# Tuning a nanobody against an archaeal YCII-related protein

The starting design is a nanobody modelled with all three CDR loops resting on a YCII-related domain-containing protein from Candidatus Bathyarchaeota archaeon.

Target: MKFDEFTVSFLLARPDAPKLREAEGNRLQDAHLRYLSKLHDEGNLLAPGPVIGPRTHPLRGFCIFRVPPDEAKKLMEDDPMFKAGRHIHEHHPWMVPTGVISFPKSHLPVSTSEVSD

Starting nanobody: QVQLVESGGGLVQTGGSLRLSCAASGRTDYIWNVGWFRQAPGKEREFVSSINLDLDITFYANSVKGRFTISRDNAKNTVYLQMNSLKAEDTAVYYCAASRNIIGPIVRVSSADYWGQGTQVTVSS

Numbering runs sequentially along each chain, without an antibody scheme. All structures and binding outcomes here are computer predictions, not measurements.

CDR1 lies along the target loop from I52 to R55. In CDR2, I57 and F59 lean on the target helix bearing E22 and N26, while D54 forms a salt bridge with target R60. CDR3 covers target P50 to I52 and reaches target V115 and D117.

Each mutant is built on the template, the best design so far. Residues belong to the nanobody unless assigned to the target.

## I to W at position 57, I to H at 102, I to F at 103

Together, these substitutions seem to enhance predicted affinity. W57 gives up target N26 but spreads onto target L20 and R21, hydrogen bonding to the L20 backbone. Where I102 only packed, H102 hydrogen bonds to the backbone at target V51 and R60. F103 keeps target P50 and V115, and its backbone bonds to target Q29.

Rings that can both pack and hydrogen bond plausibly outweigh the D54 salt bridge, which disappears. This mutant becomes the template.

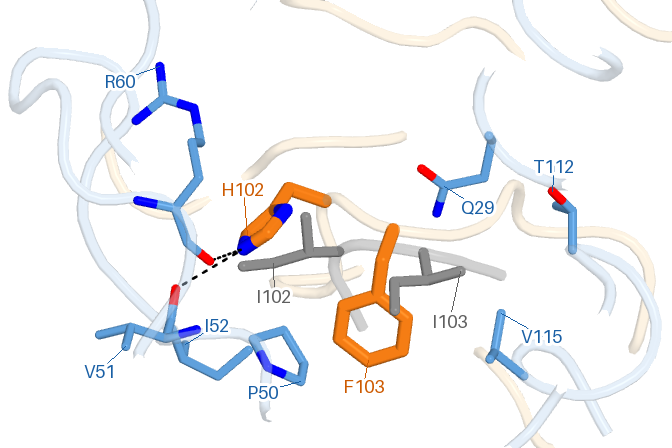
I to F at 103 and I to H at 102 near target Q29, P50, V51 and R60, with old side chains gray, new ones orange and target residues blue. Dashes in these pictures mark polar contacts in a single prediction; some don't hold up in repeat predictions, and the text doesn't count them.

## D to S at position 29, L to E at 53, P to Y at 105

Judged against the template, this mutant's predicted hold is looser. S29 keeps its backbone bond to target R55 but stops packing on target P54, while E53 packs on R55 as leucine did. Y105 gains contact with target T112 and S116, but W57 shifts and loses its hydrogen bond, which may cost more. The template stays.

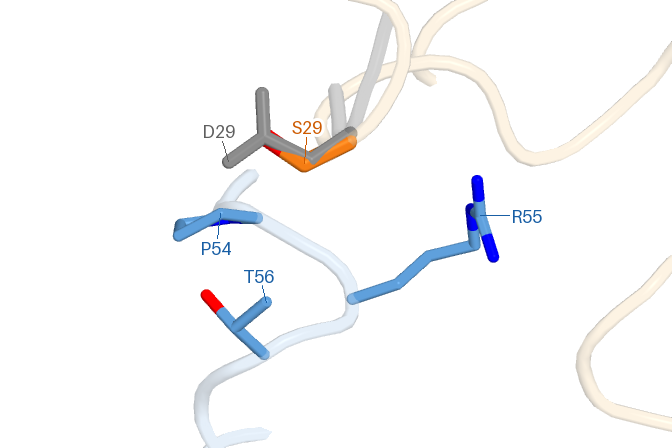
D to S at 29, beside target P54, R55 and T56.

## T to Q at position 28, D to Q at 29, Y to N at 30, W to S at 57

This set, compared with the template, is predicted to reduce affinity sharply. The mutant cannot be placed reliably, so its contacts are unknown. Removing the Y30 ring from target G53 and P54, and the W57 ring from the target helix, probably weakens two anchors at once. The substitutions are discarded.

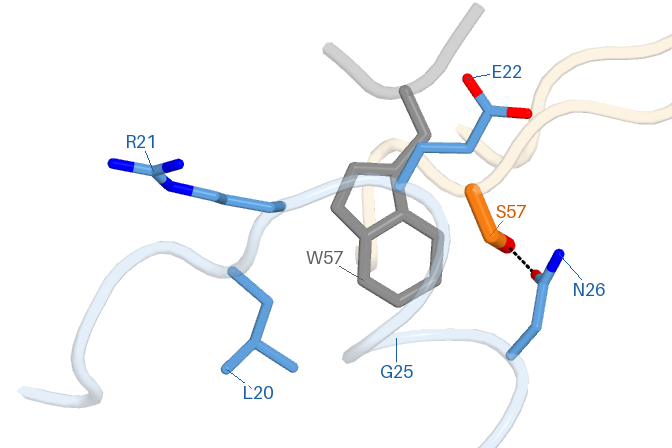
W to S at 57, with target L20, R21, E22, G25 and N26.

## G to L at position 104, S to H at 111

This pair seems to strengthen modelled binding. Both original residues only grazed target S116. Now L104 packs on target V115 and S116, and H111 hydrogen bonds to S116. Larger side chains apparently fill unused space beside this helix. Although F103 loses its bond to target Q29, both substitutions are carried forward.

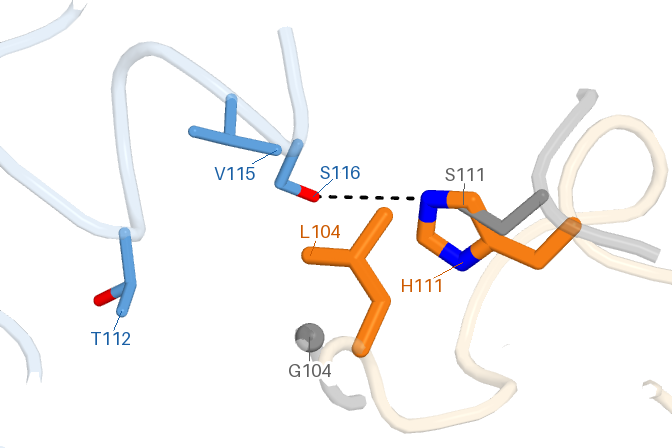
G to L at 104 and S to H at 111, near target T112, V115 and S116.

## L to W at position 55, W to R at 57

Against the template, the computed hold is much looser. W55 packs on target R86, which leucine only brushed. R57 hydrogen bonds to target G25 and N26 but abandons the tryptophan's packing on target L20 to E22. A flexible, charged chain is probably a poor replacement for that broad ring. Neither substitution is kept.

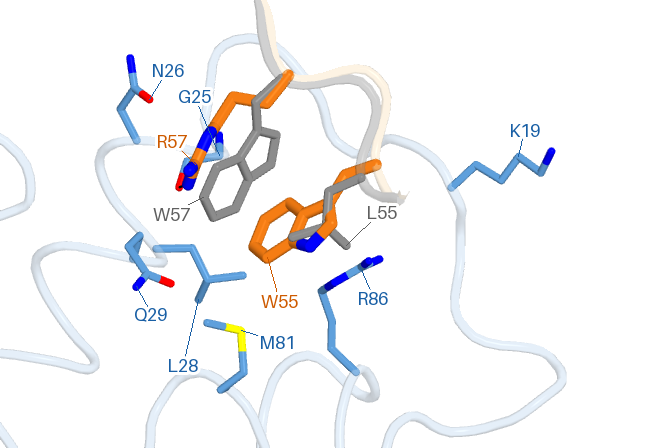
W to R at 57 and L to W at 55, with the old binder laid onto the new pose near target G25, N26 and R86.

## Y to R at position 30, T to A at 58, L to Q at 104

These substitutions are predicted to reduce affinity. R30 retains target P54 but loses G53, and polar Q104 only skims target V115 and S116, where leucine packed. Position 58 remains marginal, and R100 leaves target I52 as F103 reaches it. Thinner packing is the likely cost, and the template is unchanged.

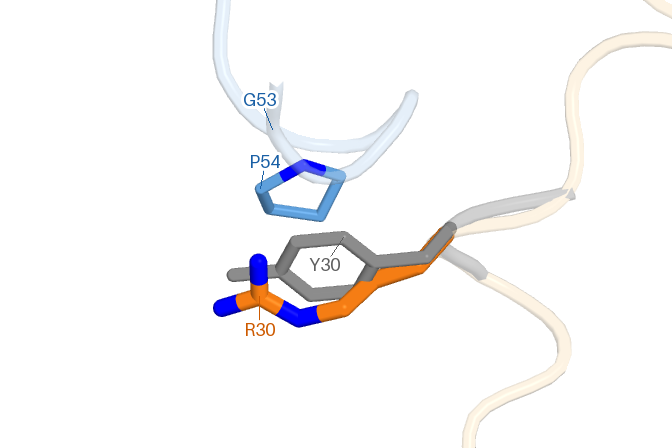
Y to R at 30, beside target G53 and P54.

## D to E at position 29, Y to F at 30, D to E at 54, N to L at 101

This combination seems to raise predicted affinity. E29 and F30 reproduce their predecessors' contacts with the target's G53 to R55 stretch, suggesting that the tyrosine hydroxyl is dispensable. E54 and L101 remain on the fringe. The contacts do not explain the gain, but all four substitutions enter the template.

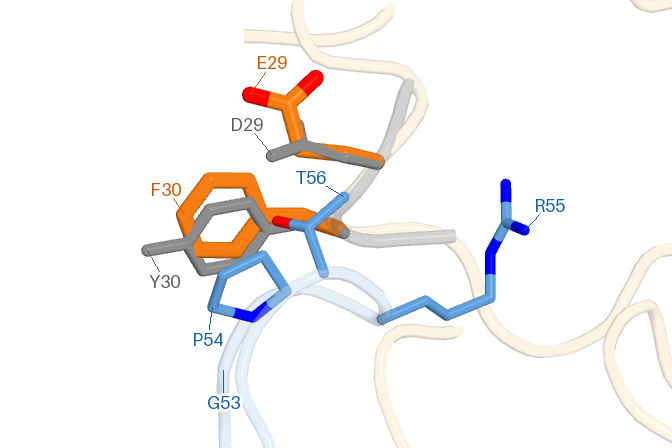
D to E at 29 and Y to F at 30, along target G53 to T56.

## F to N at position 59, F to I at 103

Relative to the template, the modelled grip is looser. N59 loses the ring's packing on target E22. I103 keeps target P50 but trades V115 for Q29, and neighbouring H102 loses its bond to target V51. Despite some new CDR3 packing, the rings appear to fit better, and both stay.

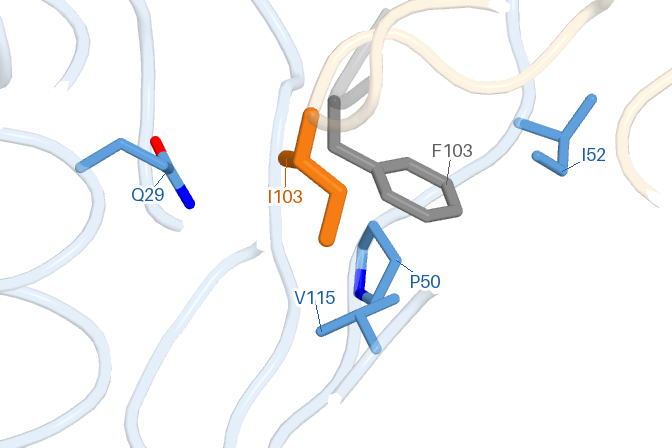
F to I at 103, among target Q29, P50, I52 and V115.

## I to L at position 106, V to K at 107, R to K at 108

This trio, compared with the template, is expected to enhance affinity. K108 preserves the arginine's salt bridge with target D117 and adds a hydrogen bond to the target S116 backbone, while F103 regains its bond to target Q29. L106 and K107 make no lasting contact, so lysine 108 is a plausible but unproven source of the gain. All three are adopted.

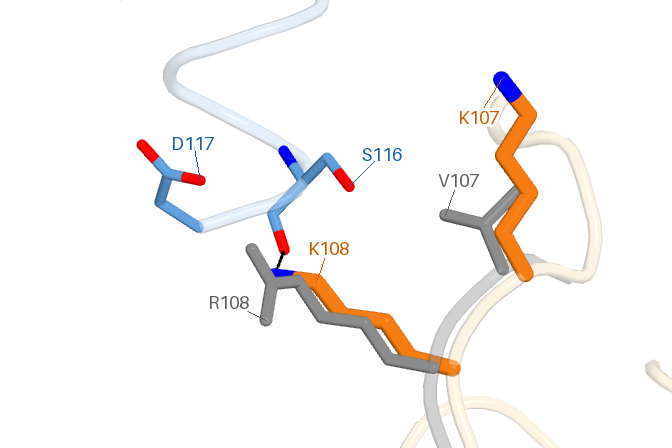
R to K at 108 and V to K at 107, near target S116 and D117.

## F to R at position 30, W to E at 32

This pair seems to diminish predicted affinity severely. No dependable pose emerges. In the template, F30 covers target G53 and P54, while W32 bonds to the G53 backbone and packs on target P54, R55 and R60. Charged chains presumably cannot replace these flat surfaces, even with arginines near the glutamate. The template stands.

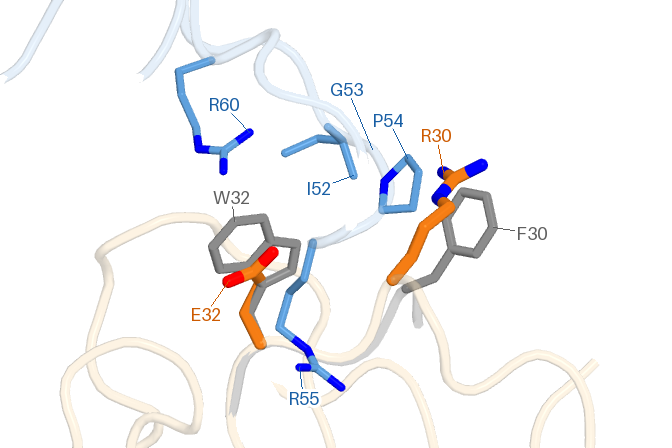
W to E at 32 and F to R at 30, laid onto the earlier design's pose near target G53, P54, R55 and R60.

## T to S at position 28, F to D at 30, L to G at 53

Judged against the template, the predicted hold is far looser. S28 keeps the backbone bond to target R55, but D30 scarcely reaches target P54, and glycine 53 loses leucine's packing on R55. A new salt bridge from E54 to target R60 evidently cannot make up for uncovering this loop. The mutant is dropped.

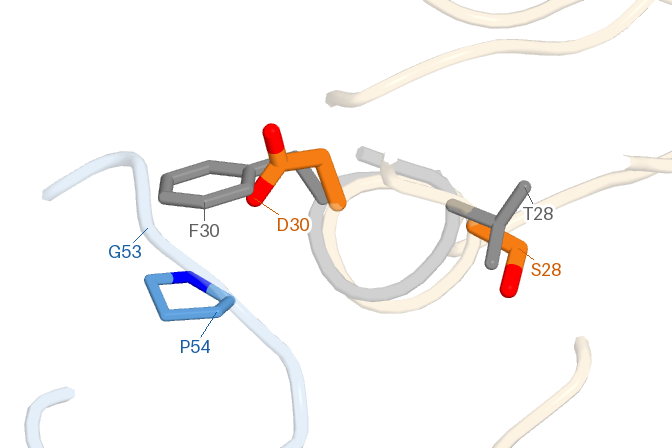
F to D at 30 and T to S at 28, with target G53 and P54.

## F to Y at position 59, R to V at 100

These substitutions are predicted to reduce affinity greatly. Y59 still packs on target E22, and V100 on target I52. F103 loses its bond to target Q29, but an earlier mutant improved despite that loss, so the contacts leave this large drop unexplained. The template is retained.

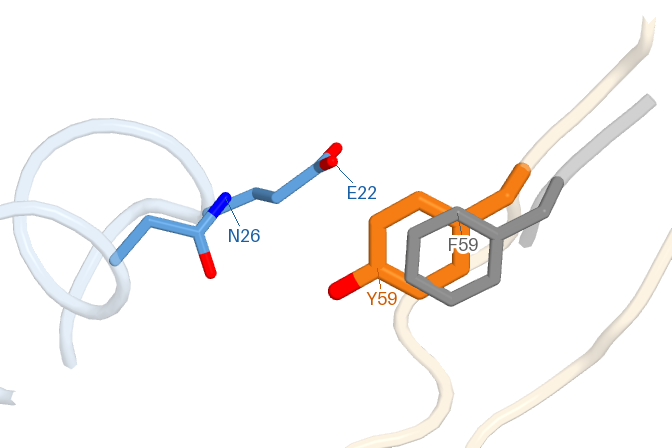
F to Y at 59, near target E22 and N26.

## L to F at position 101, H to L at 111

This pair seems to weaken computed binding. F101 packs on target I52, which leucine only brushed. However, L111 loses the histidine's packing and hydrogen bond at target S116, and the F103 bond to target Q29 lapses. Leucine's side chain cannot hydrogen bond, which may be the problem. Neither substitution goes forward.

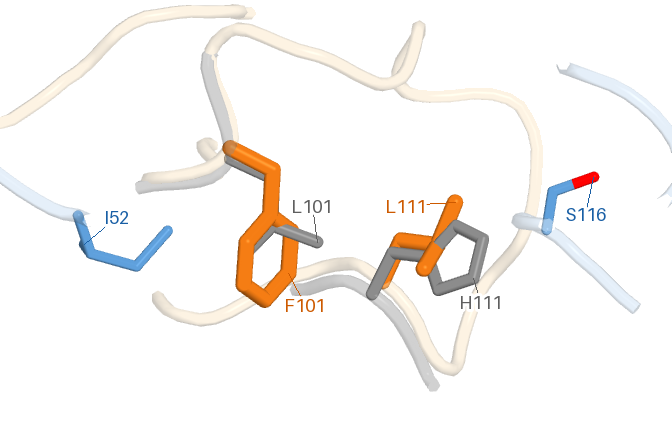
H to L at 111 and L to F at 101, with target I52 and S116.

## I to F at position 31, R to T at 100, L to I at 104

Compared with the template, the modelled hold is looser. F31 keeps the backbone bond to target R55, and I104 packs much as leucine did. T100 largely loses target I52, perhaps because it lacks arginine's reach, and F103 again lets go of target Q29. The template stays.

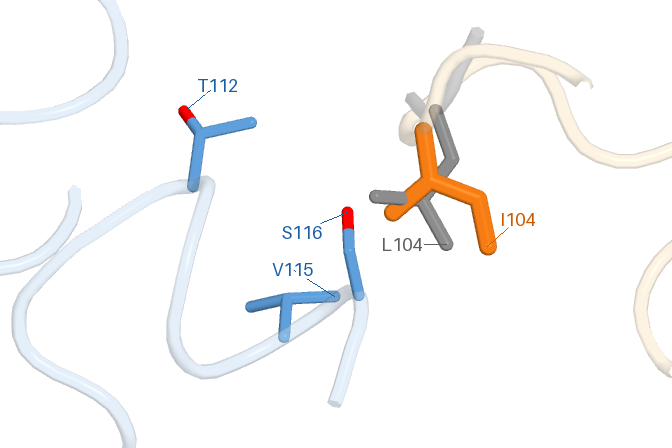
L to I at 104, beside target T112, V115 and S116.

## L to P at position 55, L to M at 101, L to P at 104

This set is predicted to reduce affinity markedly. P55 loses a faint contact with target K19, M101 gains packing on target P50 and I52, and P104 retains target V115 and S116. Yet H102 and F103 lose their bonds to target V51 and Q29. Proline restricts the backbone and may distort these loops. The substitutions are set aside.

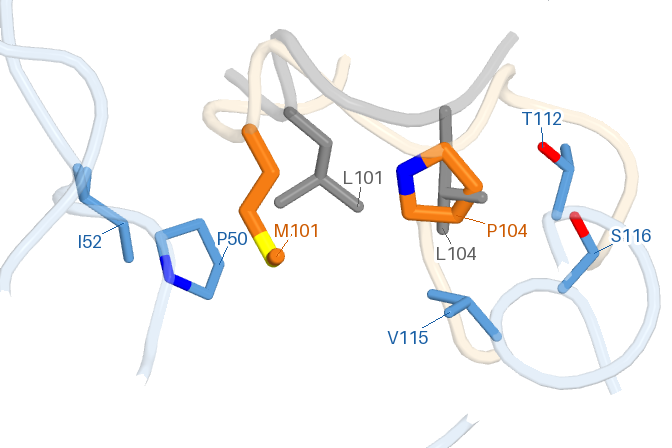
L to P at 104 and L to M at 101, near target P50, I52, V115 and S116.

## E to W at position 29, L to Y at 53, R to L at 100

Together, these seem to diminish predicted affinity steeply. W29 and Y53 merely preserve existing contacts, while L100 slips away from target I52. W32 loses target P54, and H102 and F103 lose their bonds to target V51 and Q29. New salt bridges, E54 to target R60 and K107 to target E22, apparently cannot offset this disturbance. Nothing is carried forward.

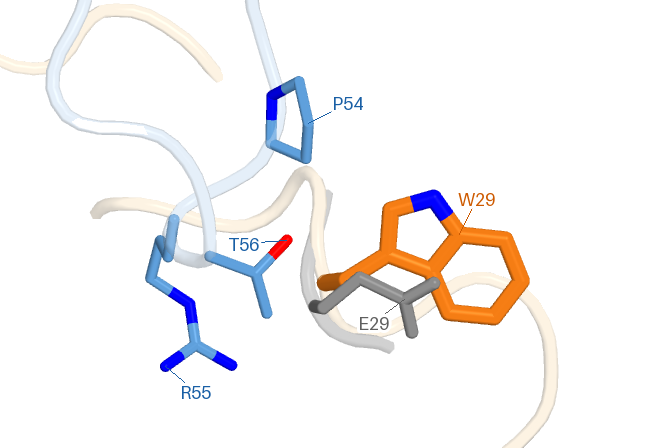
E to W at 29, beside target P54, R55 and T56.

## I to V at position 31, W to Y at 32, L to D at 53

Against the template, this mutant's predicted grip is looser. V31 and D53 keep their contacts with target R55. Y32 hydrogen bonds along the target backbone from G53 to R55 but loses tryptophan's packing on P54, and T28 loses its bond to R55. The larger ring may matter more than extra polar contacts. The template stands.

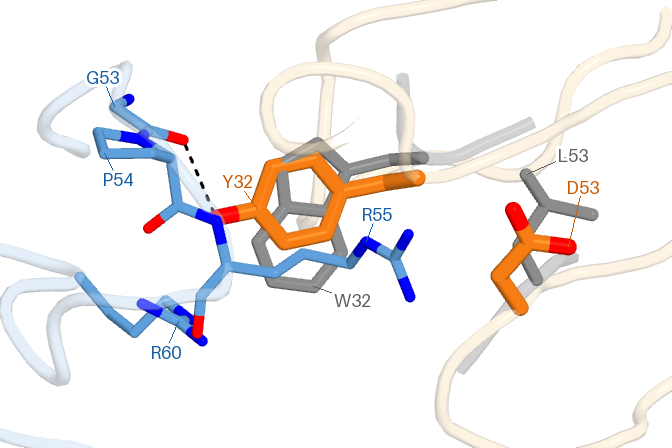
W to Y at 32 and L to D at 53, with target G53, P54, R55 and R60.

## What this target wants from a binder

The best design is the template completed by the substitutions at 106, 107 and 108. It is predicted to bind far better than the start, with a confidently modelled interface.

Final nanobody: QVQLVESGGGLVQTGGSLRLSCAASGRTEFIWNVGWFRQAPGKEREFVSSINLELDWTFYANSVKGRFTISRDNAKNTVYLQMNSLKAEDTAVYYCAASRLHFLPLKKVSHADYWGQGTQVTVSS

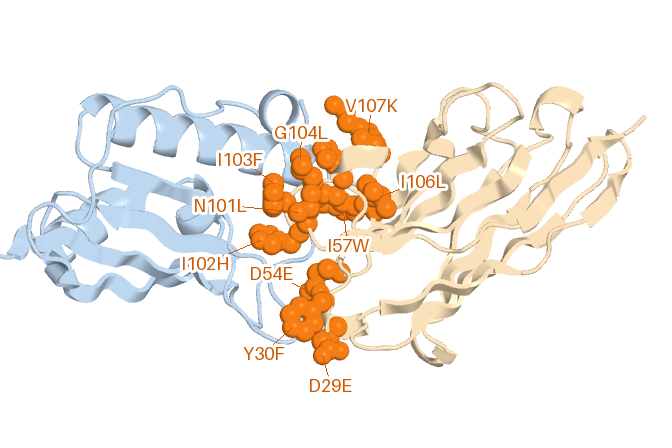
The final complex, with the target pale blue, the binder pale orange and side chains that differ from the start as orange spheres.

Substitutions always came in groups, so individual preferences are inferences. Along the target's G53 to R55 loop, the predictions favor aromatic rings at 30 and 32, leucine at 53, and backbone hydrogen bonds from 28, 29 and 31. Around target L20 to G25, they favor tryptophan at 57, supported by phenylalanine at 59.

In CDR3, they favor arginine at 100 against target I52, histidine at 102 bonding to the target backbone, and phenylalanine at 103 on target P50 and V115. At target V115 to D117, they favor leucine at 104, a hydrogen-bonding histidine at 111 and a positive lysine at 108.

The predictions argue against replacing the anchoring rings with small or charged residues, shortening R100, and putting proline at 55 or 104. They also caution against trading packing for salt bridges: every mutant that restores the bridge from position 54 to target R60 fares worse than its template.